User: The target is the luciferase domain-containing protein from Limnohabitans planktonicus.

Target sequence: MHKLKQFLPQKIYLPHTMKLSDKGPIKPPPTMPGLLGDLVETIQKWPGVISATHWDLYRPSVADGADFYIGDNEIGHIHFDGEAHVATDAQISQSFIEQGKAQPFRYRADPTYRHWTQVKITNPTHCENTLALFRANYERLTVLARPVTC

Starting binder sequence: MKTPREEYNEFVQRFALDFLRRFIAYLEKALAEGRIPSYEEAMREFDKIFRATMEEAKASGTPIPHEDDLRLIRRYLEAQVEKMLRSLQ

Computed backbone of the complex, before any changes:
């Protein structure tokens, strides 16, 4: 007798934290088209960057872009359609938004994403802005990851 | 007035339970027909039901969480479905 309804939990608790391993198999990022390819190739060469396939949510064996991490901390990710999402802090977010180089993330009402930023990449200027944004966040996260010797 | 964390927690409860009820109904129908689905078939149904549950949430006007949150929900549901499938072996 199969009592499958025992698998209906009364209450579900999920963390609000996402490690790279939570997103699916860790595999090298795909070849990205055009301007996105050069951008991804540049970022993945930075020391300490972990680059991986960003998987499609609805088709988990299908690539949808590239993820970039420092340890367990996401720098950001870039979708095949040119949508870039960057896990920035308040200072970097404010600076890039004020310069018109990035937009506030559409989920910023949630405190988890309050300071995330986004760029829709459609031209070389958007690539330059995205590269600078990723670089700023990469440098921030690399500093946070360094051991304190004092 | 609900906080974003409260809205997220309510979404998780409703979405995951709706998904699991649908998936269990699928498995119960297969068992009533005298068969145990292969892993490949079950995961195709997983994907269909996940998408259908999402489309219903969108149609109801429910605020949809960020993709990272949806991925955590998906990982949880995958684990529950895998437990169900193992229980049929």
């Amino acid at each position: 007798m199969h009592k499958l309804k025992q698998f209906l939990p009364q209450k579900i608790y999920l963390p609000h934290t996402m490690k790279l391993s939570d997103k699916g198999p860790i595999k090298p990022p795909p070849t990205m088209p055009g301007l996105l390819g050069d951008l991804v190739e540049t970022i993945q060469k930075w020391p300490g960057v972990i680059s991986a396939t960003h998987w499609d949510l609805y088709r988990p064996s299908v690539a949808d872009g590239a993820d970039f991490y420092i340890g367990d901390n996401e720098i950001g990710h870039i979708h095949f359609d040119g949508e870039a999402h960057v896990a920035t802090d308040a200072q970097i977010s404010q600076s890039f938004i004020e310069q018109g180089k990035a937009q506030p993330f559409r989920y910023r009402a949630d405190p988890t994403y309050r300071h995330w930023t986004q760029v829709k990449i459609t031209n070389p200027t958007h690539c330059e802005n995205t590269l600078a944004l990723f670089r700023a966040n990469y440098e921030r996260l690399t500093v946070l990851a360094r051991p304190v010797t004092c | 007035m609900k906080t974003p964390r409260e809205e997220y927690n309510e979404f998780v409860q409703r979405f995951a339970l709706d998904f699991l009820r649908r998936f269990i109904a699928y498995l119960e129908k297969a068992l009533a027909e005298g068969r145990i689905p292969s892993y490949e078939e079950a995961m195709r149904e997983f994907d269909k039901i996940f998408r259908a549950t999402m489309e219903e949430a969108k149609a109801s006007g429910t605020p949809i969480p960020h993709e990272d949150d949806l991925r955590l929900i998906r990982r949880y549901l995958e684990a529950q479905v895998e437990k169900m499938l193992r229980s049929l072996q």

Advisor: All the structures and binding changes discussed here come from computation, not measurement.

User: The first variant has F50→N and D68→Q. Binder F50, in helix 2, lies against target L57 and Y58. D68, in helix 3, touches target M18 and forms a salt bridge with K23, though it is near the like-charged E74. What happens?

Advisor: The pair is expected to hurt badly, and no reliable pose emerges. Losing both an aromatic contact and a salt bridge could explain it.

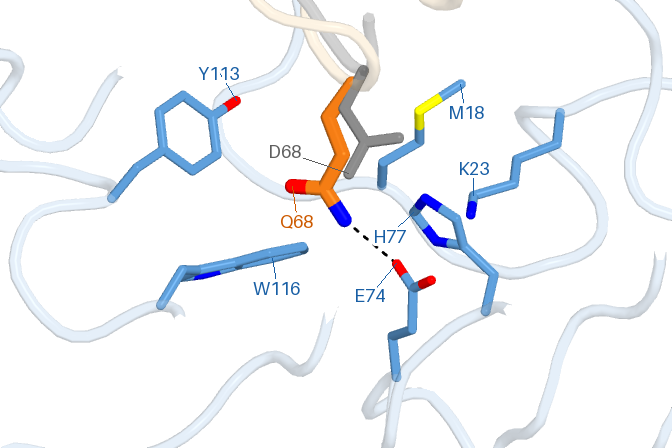
D68→Q near target M18, K23 and E74, with the old side chain gray, the new one orange and target residues blue. In every panel, a dashed line is a polar contact in that particular model; the text follows the consensus of the predictions, so the two can differ.

User: What about R71→F and R75→H in helix 3? R71 touches target M18, K23 and L57 and hydrogen-bonds to the W55 backbone, while R75 bonds to the target's D22 backbone.

Advisor: Predicted binding is weaker. F71 rests against target M18, W55, D56 and L57, but its ring cannot replace the hydrogen bond, and H75 hardly reaches D22. These backbone sites may prefer long hydrogen-bond donors.

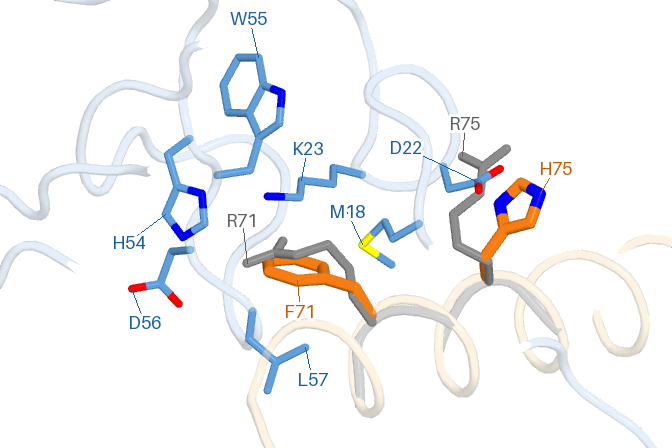
R71→F and R75→H among target M18, D22, W55 and L57.

User: Suppose F50→L and D68→G replace the ring on target L57 and Y58 and the acid paired with target K23.

Advisor: The predicted effect is strongly negative, with no trustworthy pose. Leucine keeps position 50 hydrophobic, but glycine gives up the salt bridge and may loosen helix 3. Either swap could be responsible.

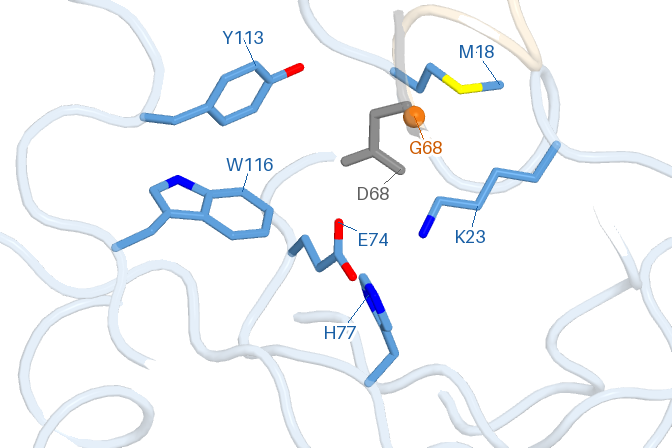
D68→G beside target M18, K23 and E74.

User: Next come R21→K, I64→Y and E67→D. R21 in helix 1 touches target L8, the loop residue I64 grazes target Y107, and E67 in helix 3 hydrogen-bonds to target H54, near D64.

Advisor: These are predicted to destabilize the complex severely, leaving its arrangement uncertain. Perhaps the shorter aspartate misses H54, or tyrosine crowds the loop.

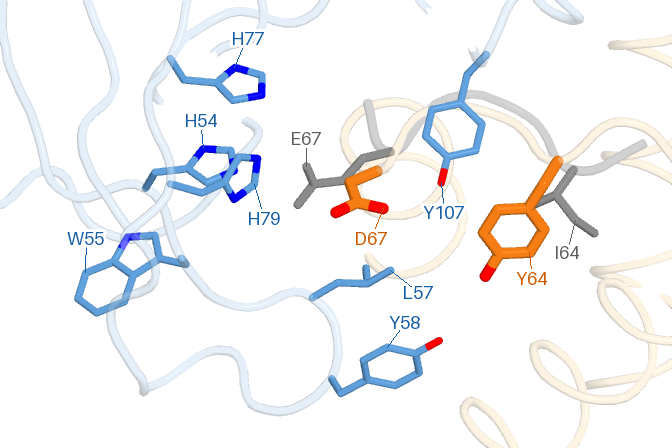
E67→D and I64→Y with target H54, L57 and Y107.

User: How do Y8→K and R51→K fare? Y8 in helix 1 sits against target H16, and R51 in helix 2 against target Y58.

Advisor: They are expected to help. K8 forms a salt bridge with target D110, while K51 only brushes Y58. The new charge pair is the likelier cause, though it is not tested alone. Both swaps carry forward in the best design so far.

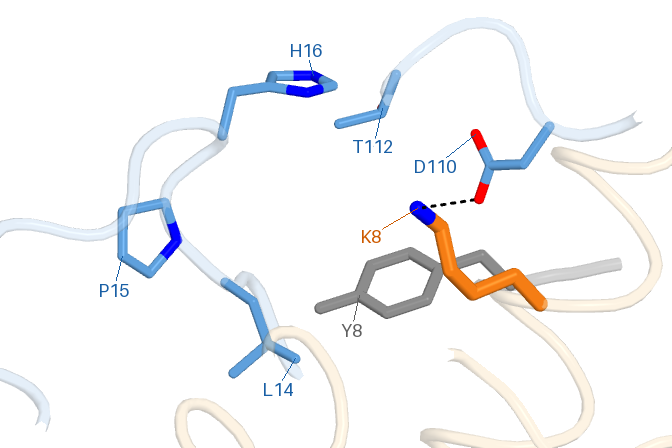
Y8→K near target H16, D110 and T112.

User: On that design, what do V12→A and M84→F do? V12 in helix 1 contacts target I12 and L14, and M84 in helix 3 contacts target L4 and F7.

Advisor: Predicted binding is essentially unchanged. A12 still reaches both partners, while F84 keeps only F7. These positions seem to tolerate a change in size, but neither swap is kept.

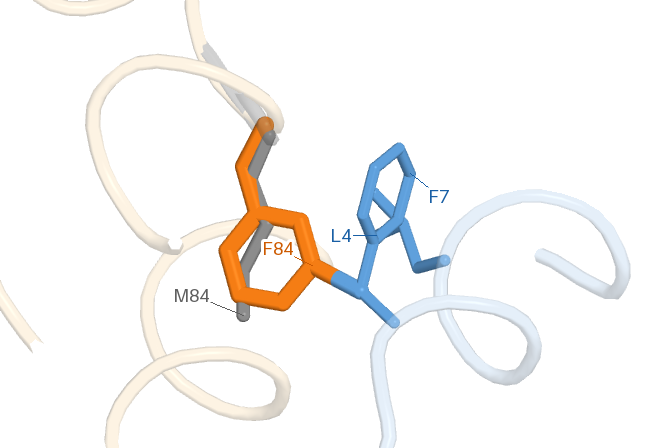
M84→F beside target L4 and F7.

User: And E28→Q with M54→Y? E28 in helix 1 skims target L4 and K5, and M54 in helix 2 leans on target Y58.

Advisor: The predicted effect is negative. Q28 still skims L4, and Y54 adds a hydrogen bond to Y58, but binder H66 and R74 lose their bonds to target Y113 and the L57 backbone. The bulkier ring may shift the binder, costing more than it gains.

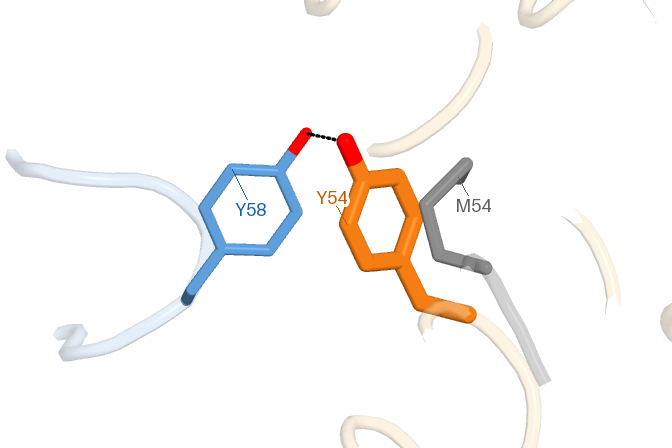
M54→Y next to target Y58.

User: Consider A16→K, M54→I and D69→W. A16 in helix 1 is just within reach of target I12, and M54 touches target Y58. D69 in helix 3 hydrogen-bonds to target Y113, close to the acidic D110.

Advisor: This variant is expected to hurt greatly, and it yields no dependable pose. Tryptophan may be too bulky beside Y113, while lysine puts a charge next to the nonpolar I12.

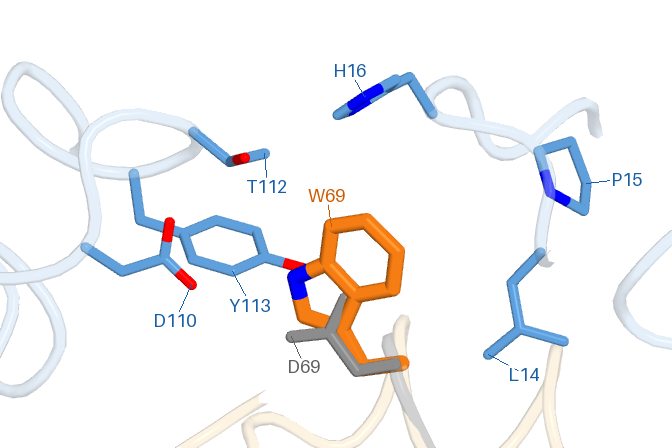
D69→W, with the variant laid onto the earlier design's pose, near target L14, D110 and Y113.

User: What if R21→N and M84→Q alter the contacts with target L8 and with target L4 and F7, respectively?

Advisor: The predicted effect is about neutral, so the best design so far stands. N21 makes only slight contact with L8, and Q84 keeps both partners. Position 84 apparently need not be strictly hydrophobic.

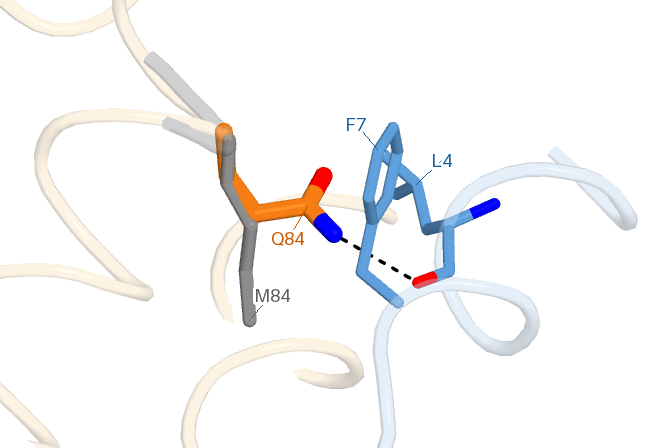
M84→Q alongside target L4 and F7.

User: Now take P65→V and R71→E. The loop residue P65 grazes target Y107, and R71 bonds to the target's W55 backbone amid M18, K23 and L57.

Advisor: Predicted binding is far weaker, and the binder cannot be placed reliably. Glutamate cannot donate a hydrogen bond to a backbone carbonyl, which may matter here. Removing proline could also relax the loop.

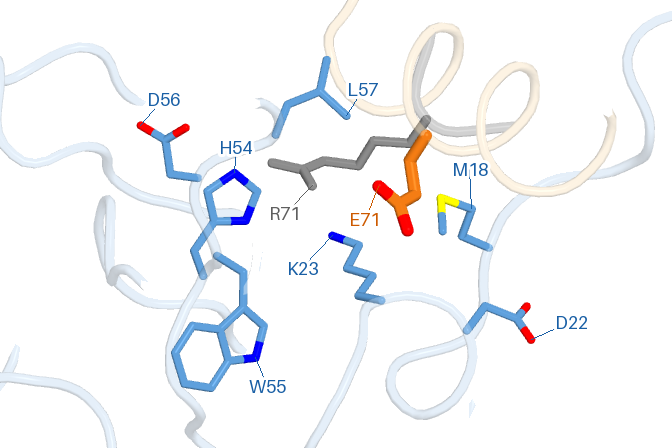
R71→E among target K23, W55, D56 and L57.

User: What about I24→V, L70→V and Y76→W? I24 in helix 1 covers target L4 and L8. In helix 3, L70 meets target L57 and Y76 meets target I12.

Advisor: Together they are predicted to destabilize the complex. V70 and W76 keep their partners, but V24 no longer reaches L8, and binder F50 and R74 lose contacts with L57. The shorter valines probably fill these hydrophobic patches less well.

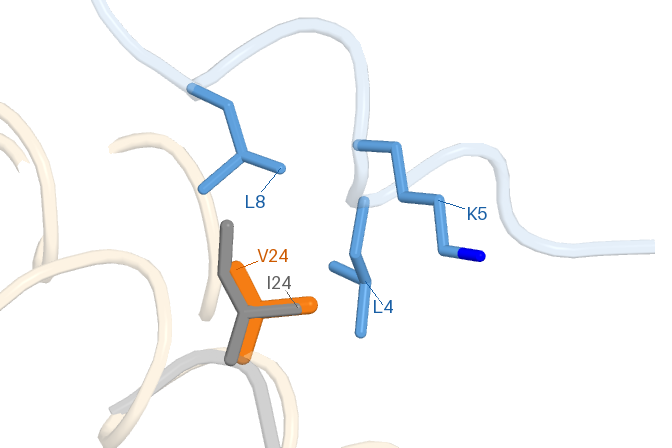
I24→V with target L4, K5 and L8.

User: Another variant combines K8→Y and E67→Q. K8 pairs with target D110, and E67 bonds to target H54 near the like-charged D64.

Advisor: The predicted effect is sharply negative. Y8 only brushes target L14, and Q67 lies on target L57 without the H54 bond. Binder H66 also loses its bond to target Y113. Removing the repulsion from D64 seems not to make up for the lost polar contacts.

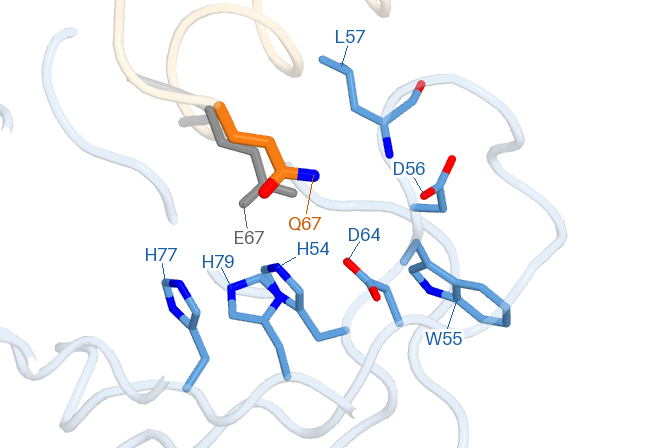
E67→Q near target H54, L57 and D64.

User: How about A16→L and F50→Y? A16 scarcely meets target I12, while F50 rests on target L57 and Y58.

Advisor: They are expected to hurt. L16 gains contact with target P9 and I12, but Y50 leaves L57 and hardly touches Y58, and binder R74 loses its bond to the L57 backbone. The added hydroxyl may fit poorly where phenylalanine sat.

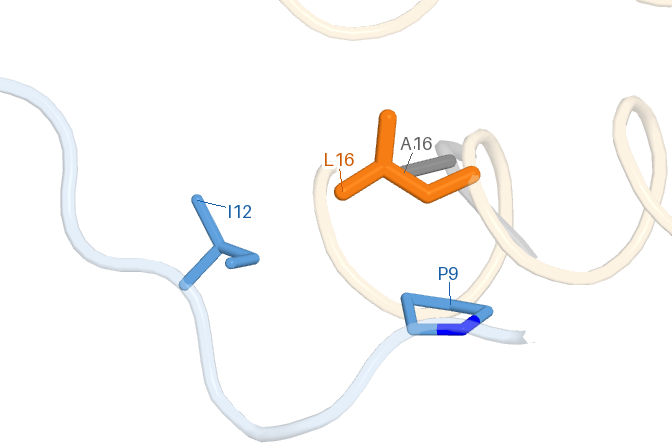
A16→L beside target P9 and I12.

User: What happens with N9→E and L72→A? N9 in helix 1 has no consistent target contact, and L72 in helix 3 touches target L14, P15 and M18.

Advisor: Predicted binding is stronger, making this the best design so far. E9 also stays clear of the target, A72 keeps L14 and P15 but loses M18, and binder L20 gains target L8. The contacts do not clearly explain the gain, though a smaller residue at 72 might ease crowding.

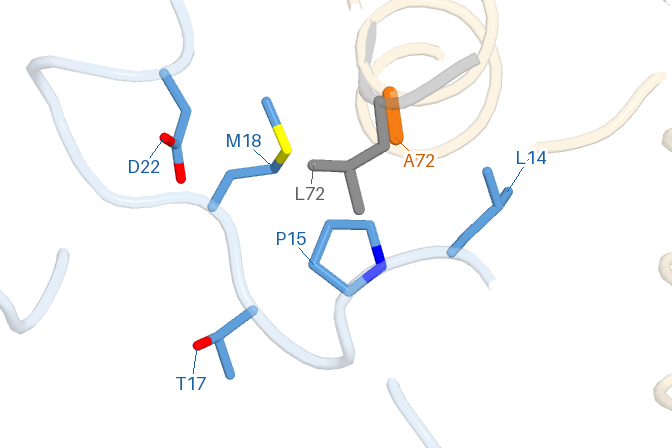
L72→A near target L14, P15 and M18.

User: From there, consider D69→E, R71→K and S87→T, all in helix 3. D69 bonds to target Y113. R71 bonds to the target's W55 backbone and touches M18, K23 and L57. S87 sits against target F7.

Advisor: These are predicted to stabilize the complex, and all three carry forward. E69 keeps the Y113 bond and also reaches target L14 and M18. K71 gives up M18 but keeps the W55 bond and adds one to target H54, while T87 stays on F7. Binder R5 gains a bond to the target's L14 backbone, although H66 loses its bond to Y113. Adjusting reach while preserving charge may be what works, but no single swap can take the credit.

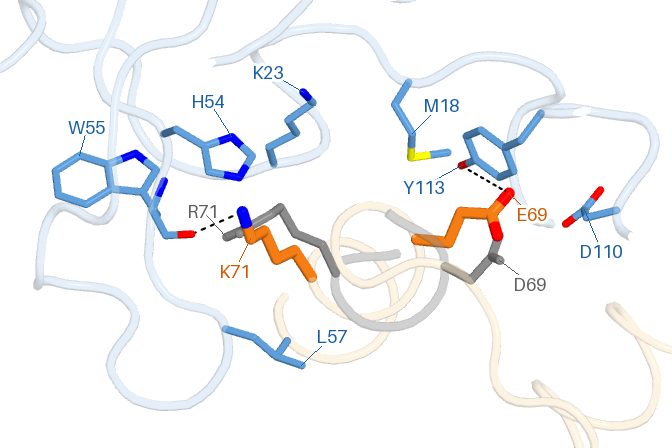
R71→K and D69→E among target M18, H54, W55 and Y113.

User: What of M1→P, R75→M and K83→A? The binder's N-terminal M1 makes no lasting target contact. In helix 3, R75 now lies along target K23 and G24, and K83 along target F7.

Advisor: The predicted effect is heavily negative. P1 makes no lasting contact either, M75 shifts to target D22, and A83 still touches F7. Binder R5 loses its hold on target L14 and H16. Removing two long, positively charged side chains may unsettle the fit.

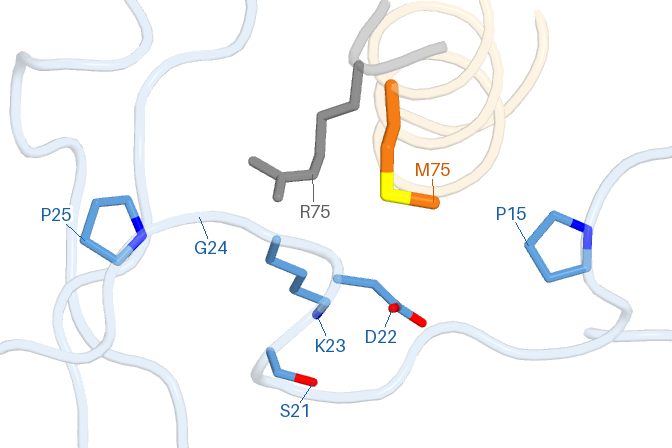
R75→M near target D22, K23 and G24.

User: And R75→M with K83→A alone, at those same contacts with target K23, G24 and F7?

Advisor: Again, predicted binding is much weaker, with M75 on D22 and A83 on F7. The loss therefore does not require M1→P. Arginine's charge may suit the neighborhood of the acidic D22, but the two swaps remain unseparated.

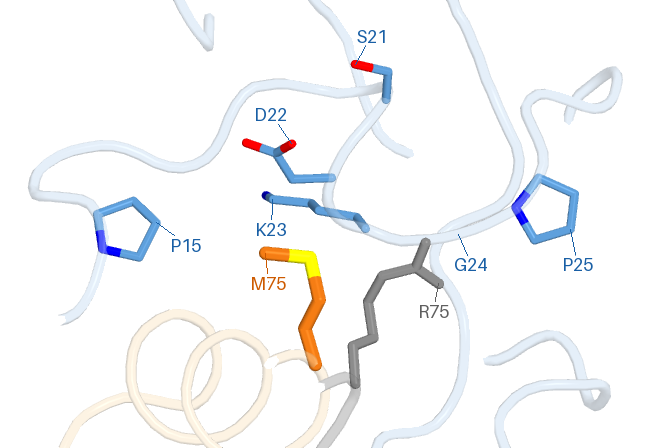
R75→M with target S21, D22, K23 and G24.

User: What do P4→I, L17→I and R21→E do in helix 1? P4 touches target P111, L17 touches target L8 and P9, and R21 skims target L8.

Advisor: They are expected to make little difference and are not kept. I4 adds contact with target D110, I17 retains only P9, and E21 settles against L8. Small gains and losses may cancel.

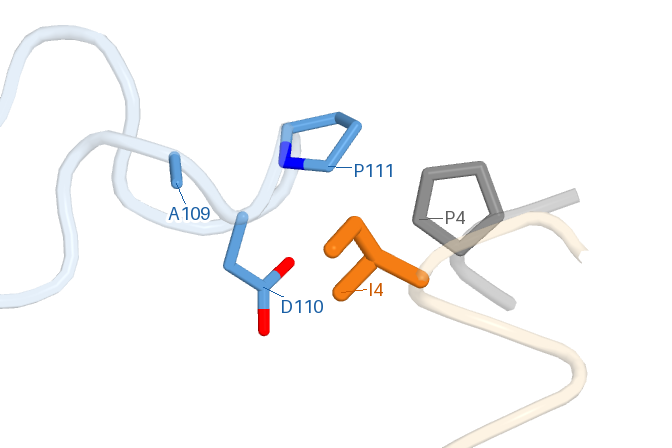
P4→I beside target A109, D110 and P111.

User: Which design is best overall?

Advisor: It is the one carrying Y8→K, N9→E, R51→K, D69→E, R71→K, L72→A and S87→T. Its predicted binding is far stronger than the starting binder's, and its interface is modelled with confidence.

Final binder sequence: MKTPREEKEEFVQRFALDFLRRFIAYLEKALAEGRIPSYEEAMREFDKIFKATMEEAKASGTPIPHEDELKAIRRYLEAQVEKMLRTLQ

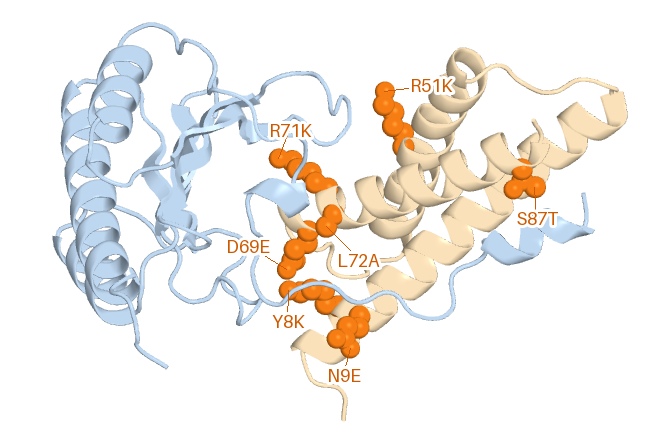
The whole final complex, with the target pale blue, the binder pale orange and side chains that differ from the start as orange spheres.

User: What does this target want from a binder?

Advisor: The predictions favor hydrophobic cover combined with well-placed polar contacts, although most swaps come in groups, so individual roles are inferred. Binder L17, L20, I24 and L27 cover target L4, L8 and P9, while F50, M54 and L70 surround target L57 and Y58.

For the polar contacts, they favor lysine at binder position 8 for target D110, glutamate at 67 for H54, an acid at 68 for K23, glutamate at 69 for Y113, and lysine at 71 for H54 and the W55 backbone. Long basic residues at 75 and 83 look worth keeping, and alanine suffices at 72. Positions 21 and 84 appear more forgiving.

The predictions argue against replacing F50, shortening 24 and 70 together, or putting aromatic bulk at 54, 69 or 71. They also disfavor neutralizing 67 or 68, even though each sits near an acidic residue of the target.